A phenylalanine at the very tip of the target chain marked one edge of the binding site, just beyond a helix rich in aromatic side chains. The target was an ArnR1-like winged helix-turn-helix domain-containing protein, and the binder was a helical minibinder of 87 residues.

Target sequence: MGDRREKLEIIKDILEAIRAKGGTIKPTHLLYKSNLSHDSMKRYVSELMEKGMVEEQEQKRSKKYIITDQGLKFLTQYQQIREFTDSFGF

Starting binder sequence: QSEEEMLAEYGIDLLSPEDVSNLRLMYSILEDEMANANADPNADADADADADADAGAVSPETRRLRRTVKPALSLAEELQERRRAAQ

Co-folded model of the target and the binder:
Amino acid sequence: MGDRREKLEIIKDILEAIRAKGGTIKPTHLLYKSNLSHDSMKRYVSELMEKGMVEEQEQKRSKKYIITDQGLKFLTQYQQIREFTDSFGF
Amino acid sequence: QSEEEMLAEYGIDLLSPEDVSNLRLMYSILEDEMANANADPNADADADADADADAGAVSPETRRLRRTVKPALSLAEELQERRRAAQ
């Protein structure tokens, strides 16, 4: 199934999926929740880590992605901007 | 509704430094999406692509978000700089 979402929506969905799991998620679960190909998910997550919104934790051969405080605030601000834009019809 | 009135309702003067940093990140993501759409093989390379060229690559919603975020970021960065200077 092709991804019809644009980049900002995909990033929002990734961060929301991590937040919904309590702030930490397994990569295989994120792959399922994000509805992305494996390569695409890795690319977006890598960018999110570069931007400081996601961190990677590895323990005993187990890898997890962690949403940062910056990532959580990004989600809140995205919703505010989205609602503002929709309300005023820019 | 002027752009200044809309930005005042958003509360630009109330944004923390972290909020401004996130707004900057959001703008960079939107700019990346716009740049990728222009580099898309389906994008018209003739530069006759006016606003209608965007119909095939970037949604109207994304364009509206960019139009909101750009001036908001510019104002927020100015206010952030003034707060630092007062320290």

All structures and outcomes described here were computed predictions, and none was checked by experiment.

In the starting design, the binder's first and third helices gathered around target I81, F84 and the terminal F90. Its second helix lay across target L8, F74 and Q77, with polar contacts to target E6 and K7 nearby. Each trial applied one or more swaps to the running best, which was initially this design.

In trial 1, given N22→I, the model expected improved binding. Binder N22, in the second helix, had hydrogen-bonded to the backbone of target Q70 and rested against F74. Isoleucine gave up that bond and lay against target K73, F74 and Q77, which suggested that nonpolar bulk beside the aromatic ring was worth more than the polar contact. Distant contacts also appeared, including binder L7 with target F84 and binder R67 with the backbone of target F90. The swap was carried forward.

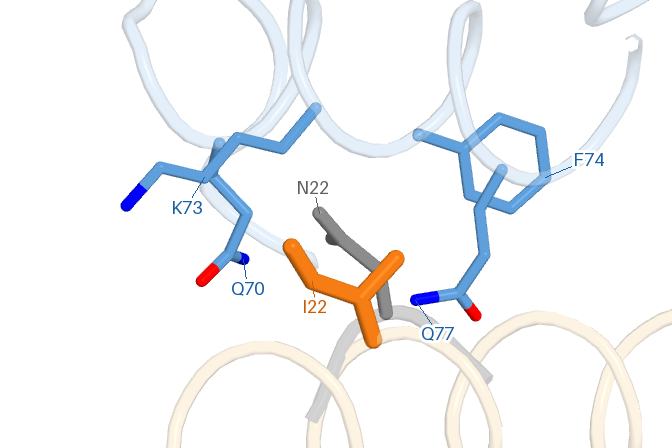
The N22→I swap, with the old side chain in gray, the new one in orange, and target Q70, K73, F74 and Q77 in blue. These views use one predicted model apiece and draw its polar contacts as dashes; some don't hold up in repeat predictions, and the text doesn't count them.

In trial 2, V58→F yielded a binder predicted to grip the target less firmly than the running best. Binder V58, in the loop before the third helix, had only grazed target E6. Phenylalanine made fuller contact there, but binder L7 lost target F84 and binder T68 lost target I81. A large ring beside an acidic side chain may have offered too little to offset the disturbed packing, and valine was retained.

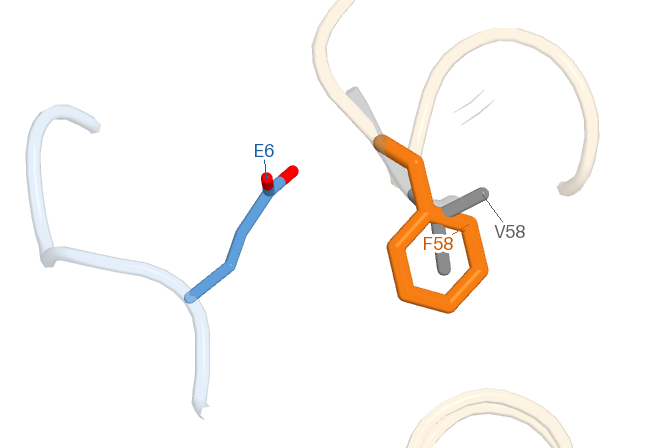
The V58→F swap beside target E6.

In trial 3, the V58→N form of the binder was predicted to hold the target far less tightly. Asparagine made no steady target contact, the salt bridge from binder D32 to target K7 disappeared, and binder E33 no longer rested against target E6. Since valine had touched the target so lightly, the damage was probably indirect, perhaps through a change in loop shape. The swap was dropped.

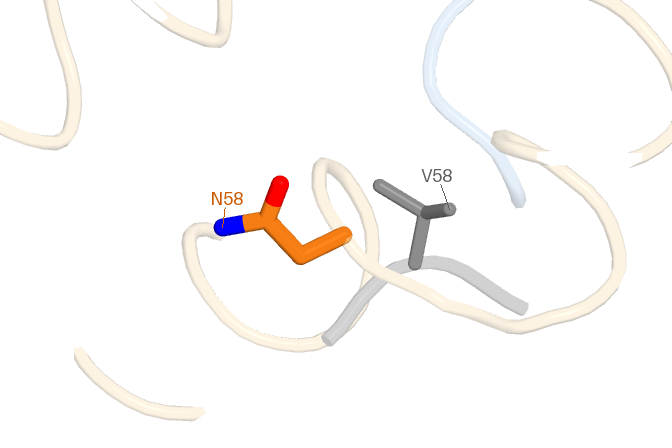
The V58→N swap, with the old binder laid onto the new pose and no target residue near enough to be drawn.

Trial 4 tested L30→R, and the computed outcome was a binder likely far looser than the running best. Binder L30, in the second helix, had met target L8 in a leucine-to-leucine contact. The variant could not be placed reliably on the target, so its contacts were unknown. The cost of bringing a charge against a nonpolar patch was a plausible cause, and leucine stayed.

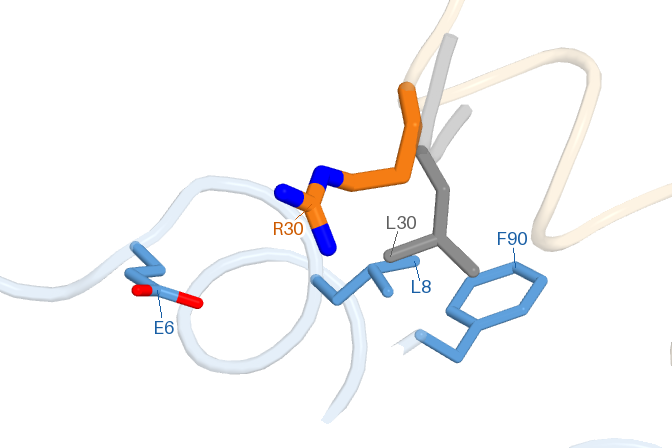
The L30→R swap with target E6, L8 and F90.

In trial 5, with E18→D/I22→L/L23→K installed, the design was predicted to be a far inferior binder. Before these second-helix swaps, binder E18 had formed a salt bridge with target K73, binder I22 had covered target K73, F74 and Q77, and binder L23 had touched target Q77 and I81. No dependable bound arrangement emerged afterward. A shorter acid, a differently branched side chain or a charge near target I81 could each have contributed, and the trial did not separate them. None was kept.

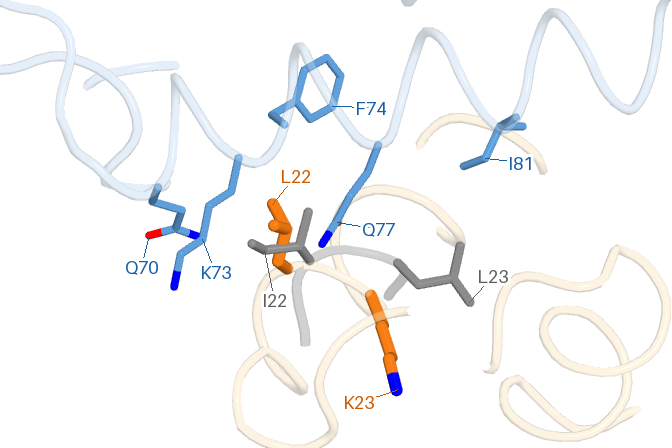
The I22→L/L23→K swaps with target Q70, K73, F74, Q77 and I81.

Introduced into the running best in trial 6, L25→Y/L30→F left predicted binding about the same. Binder L25, in the second helix, had leaned on target K51, whereas tyrosine also reached E47, M53 and F74 and hydrogen-bonded to E47. Binder F30 preserved the nonpolar contact with target L8. Losses elsewhere, including binder M26 with target L8 and binder M6 with target F90, may have cancelled the gains. The running best was unchanged.

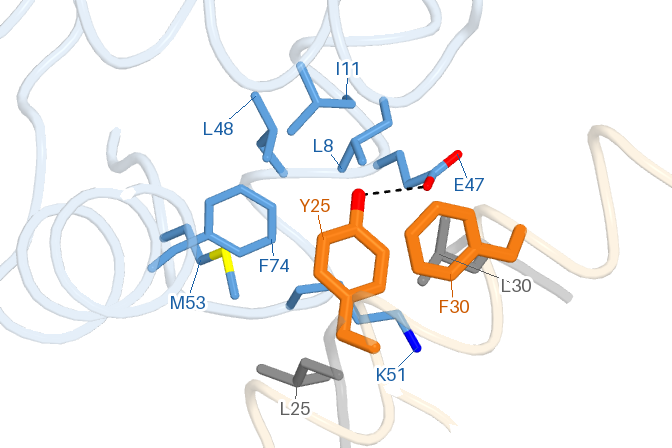
The L25→Y/L30→F swaps among target residues including L8, E47, K51, M53 and F74.

In trial 7, given L65→Q, the model expected greatly diminished binding. Binder L65, in the third helix, had sat against target R82 and T85, and the glutamine variant had no trustworthy placement. Although those target residues are polar, both offer hydrocarbon surface, and an amide probably covered it poorly while bringing its own need for hydrogen bonds. Leucine was retained.

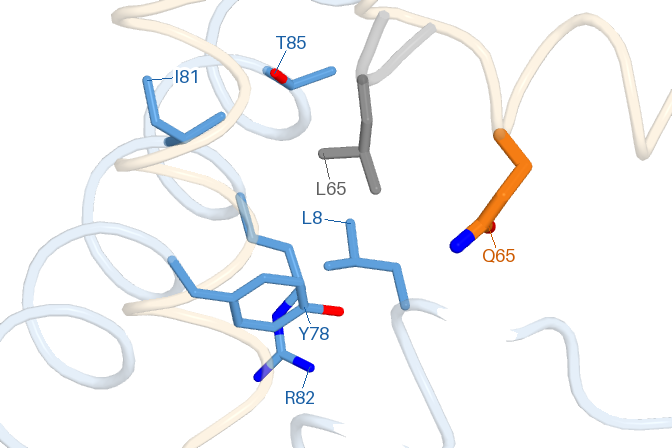
The L65→Q variant laid onto the earlier design's pose, with target L8, Y78, I81, R82 and T85.

In trial 8, L7→F/A43→I yielded a binder modelled as gripping the target far more firmly than the running best. In the first helix, binder F7 met target F84 as leucine had, now pairing two aromatic side chains. Nearby, binder Y10 gained contact with target E83 and S87, including a hydrogen bond to S87, while binder M6 lost target F90. Binder position 43, in the second helix, had no steady target contact before or after. Repacking around target F84 was thus the more visible explanation, but neither swap was tested alone. Both were carried forward.

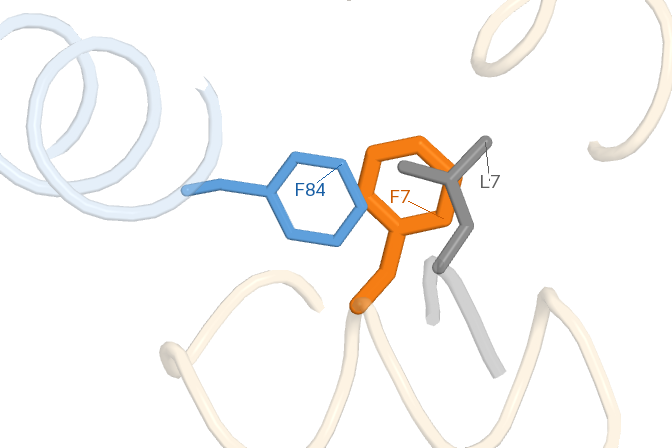
The L7→F swap beside target F84.

In trial 9, the E3→R/P71→L/A85→L form was predicted to grip the target more tightly. Binder P71, in the third helix, had made no lasting contact, whereas leucine reached target F90. Removing a proline may also have steadied that helix. Binder positions 3 and 85, near the chain ends, remained without steady target contacts, though indirect effects could not be excluded. All three swaps entered the running best, with the credit unresolved.

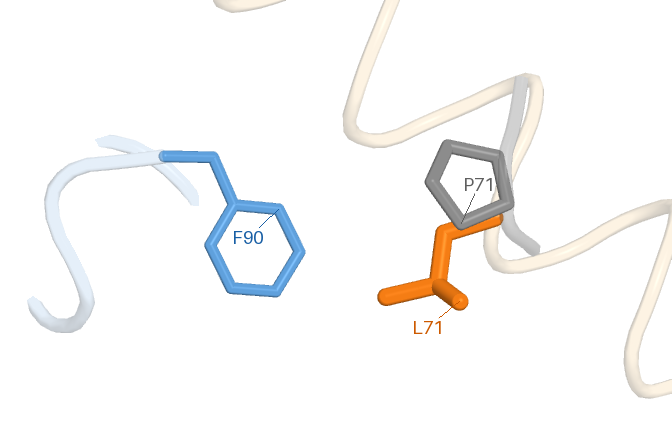
The P71→L swap beside target F90.

Trial 10 tested L71→R, and the computed outcome was a binder likely on par with the running best. Arginine lay against target F90 just as leucine had. Its long side chain can cover an aromatic ring, so leucine itself appeared unnecessary at this position. The running best kept L71.

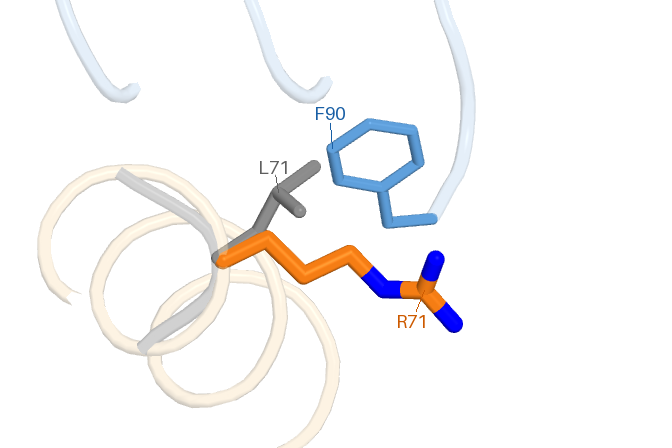
The L71→R swap beside target F90.

In trial 11, with R64→Q installed, the design was expected to be a much poorer binder. Binder R64, in the third helix, had rested on target T85 and F90. Glutamine kept target T85 but exchanged F90 for G89, hydrogen-bonding to its backbone. Binder Y10 also shifted from target E83 and S87 to Q80 and I81. The longer arginine may have helped organize the interface around the target's tail, and it was retained.

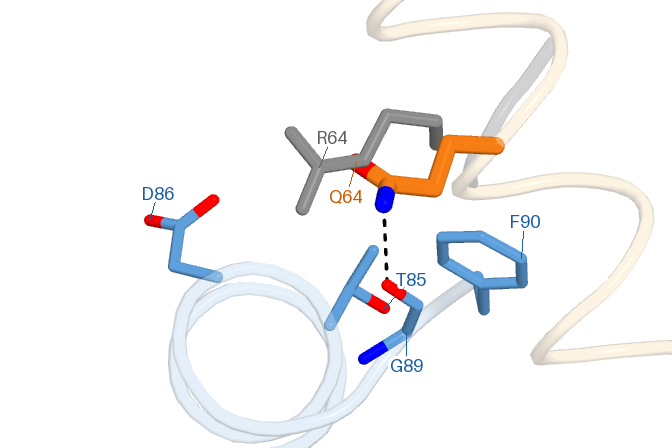
The R64→Q swap with target T85, D86, G89 and F90.

Placed in the running best in trial 12, V58→A did not appreciably alter predicted binding. Alanine, like valine, only brushed target E6. Taken with the phenylalanine and asparagine results, this suggested that the binder loop preferred a small nonpolar residue here, for reasons that direct contacts did not reveal. Valine stayed.

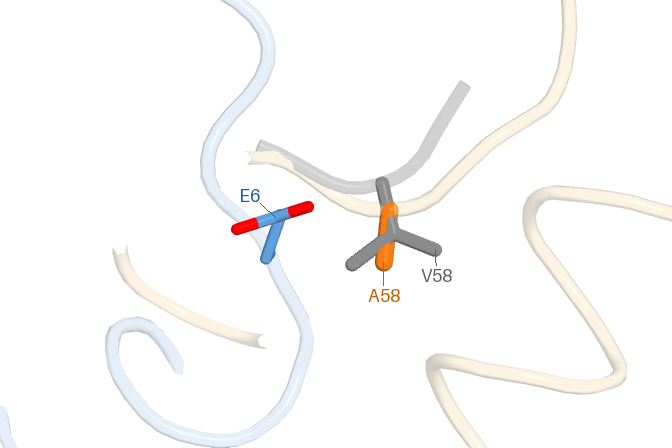
The V58→A swap beside target E6.

In trial 13, given L25→I, the model expected essentially unaltered binding. Binder L25 had touched target K51 and Q70 in the running best, and isoleucine kept K51 while trading Q70 for M53 and F74. As with the earlier tyrosine, a different shape seemed to fit here without a clear benefit. The swap was not adopted.

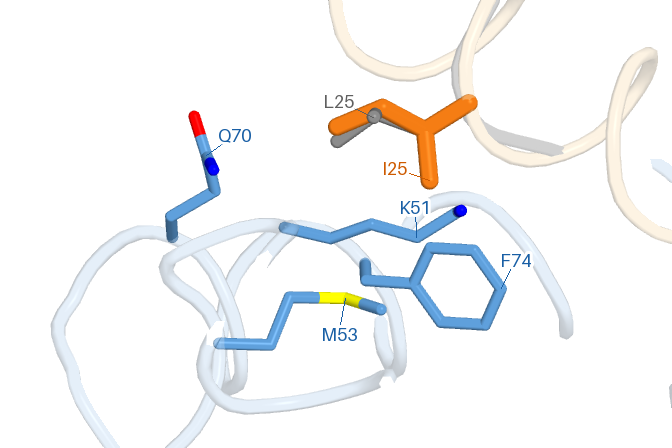
The L25→I swap with target K51, M53, Q70 and F74.

In trial 14, S28→E/E33→D yielded a binder predicted to grip about as firmly as the running best. In the second helix, binder S28 had scarcely reached target K51, and glutamate formed a salt bridge with it. Binder D33 kept the contact with target E6 and the hydrogen bond to the K7 backbone, adding one to the L8 backbone. Such polar contacts compete with water, which may explain the lack of net gain. Neither swap was kept.

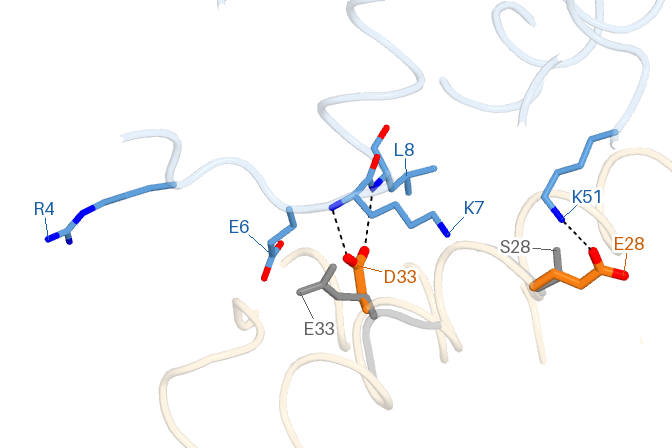
The S28→E/E33→D swaps with target R4, E6, K7, L8 and K51.

In trial 15, the L23→N/S28→E/L65→M form was modelled as holding the target about as tightly as the running best. Binder N23 hydrogen-bonded to target Q77 but lost leucine's packing against Q77 and I81, and binder E28 again paired with target K51. Binder M65 kept target I81 and R82 and exchanged T85 for Y78. The contrast with glutamine was consistent with a need for nonpolar character at binder position 65, although the three swaps could have offset one another. The running best stood.

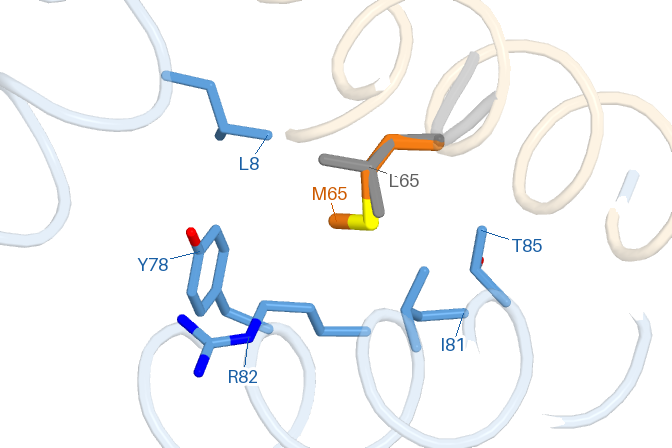
The L65→M swap with target L8, Y78, I81, R82 and T85.

Trial 16 tested D32→G/E33→R, and the computed outcome was a binder likely much looser than the running best. Binder G32 hydrogen-bonded to target K7 through its backbone but lost aspartate's salt bridge. Binder R33 removed a like-charge pairing with target E6, yet made no steady contact and forfeited glutamate's hydrogen bond to the target K7 backbone. Either loss, or glycine's tendency to weaken a helix, could have been responsible. Both swaps were discarded.

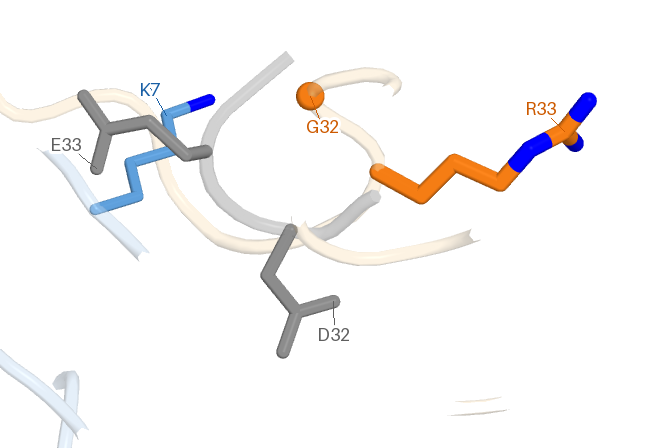
The D32→G/E33→R swaps near target K7, with the old binder laid onto the new pose.

The best design overall came from trial 9 and carried E3→R/L7→F/N22→I/A43→I/P71→L/A85→L. It was predicted to bind far better than the starting design, with a confidently modelled interface.

Final binder sequence: QSREEMFAEYGIDLLSPEDVSILRLMYSILEDEMANANADPNIDADADADADADAGAVSPETRRLRRTVKLALSLAEELQERRRLAQ

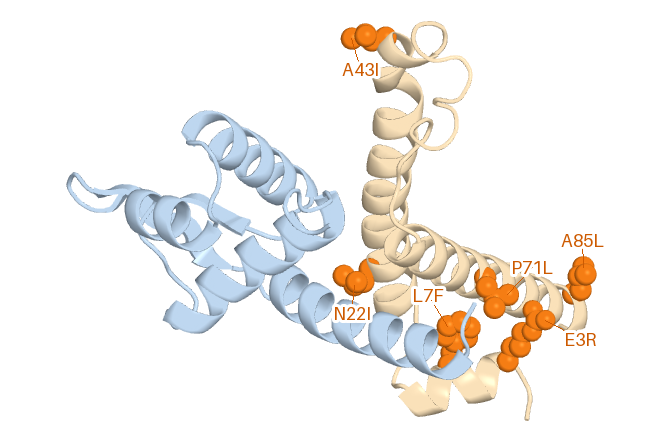
The whole final complex, with the target in pale blue, the binder in pale orange and the side chains that differ from the start as orange spheres.

Taken together, the predictions favored nonpolar coverage of two adjoining target surfaces. Across target L8, F74, Q77 and I81, that coverage came from binder I22, L23, M26, I29 and L30, with isoleucine preferred to asparagine at 22, although positions 26 and 29 were never varied. Around target F84, T85 and F90, it came from aromatic binder residues at 7 and 10, a long arginine at 64, a nonpolar side chain at 65, and leucine or arginine at 71. The gains involving binder F7 and L71 arose only alongside other swaps.

The predictions also favored keeping acidic binder residues at 32 and 33 beside target K7, and a small nonpolar residue at binder position 58. Variants with extra contacts from binder positions 25 and 28 brought no clear advantage. The binder changes to avoid were arginine at 30, glutamine at 64 or 65, phenylalanine or asparagine at 58, and the combinations E18→D/I22→L/L23→K and D32→G/E33→R.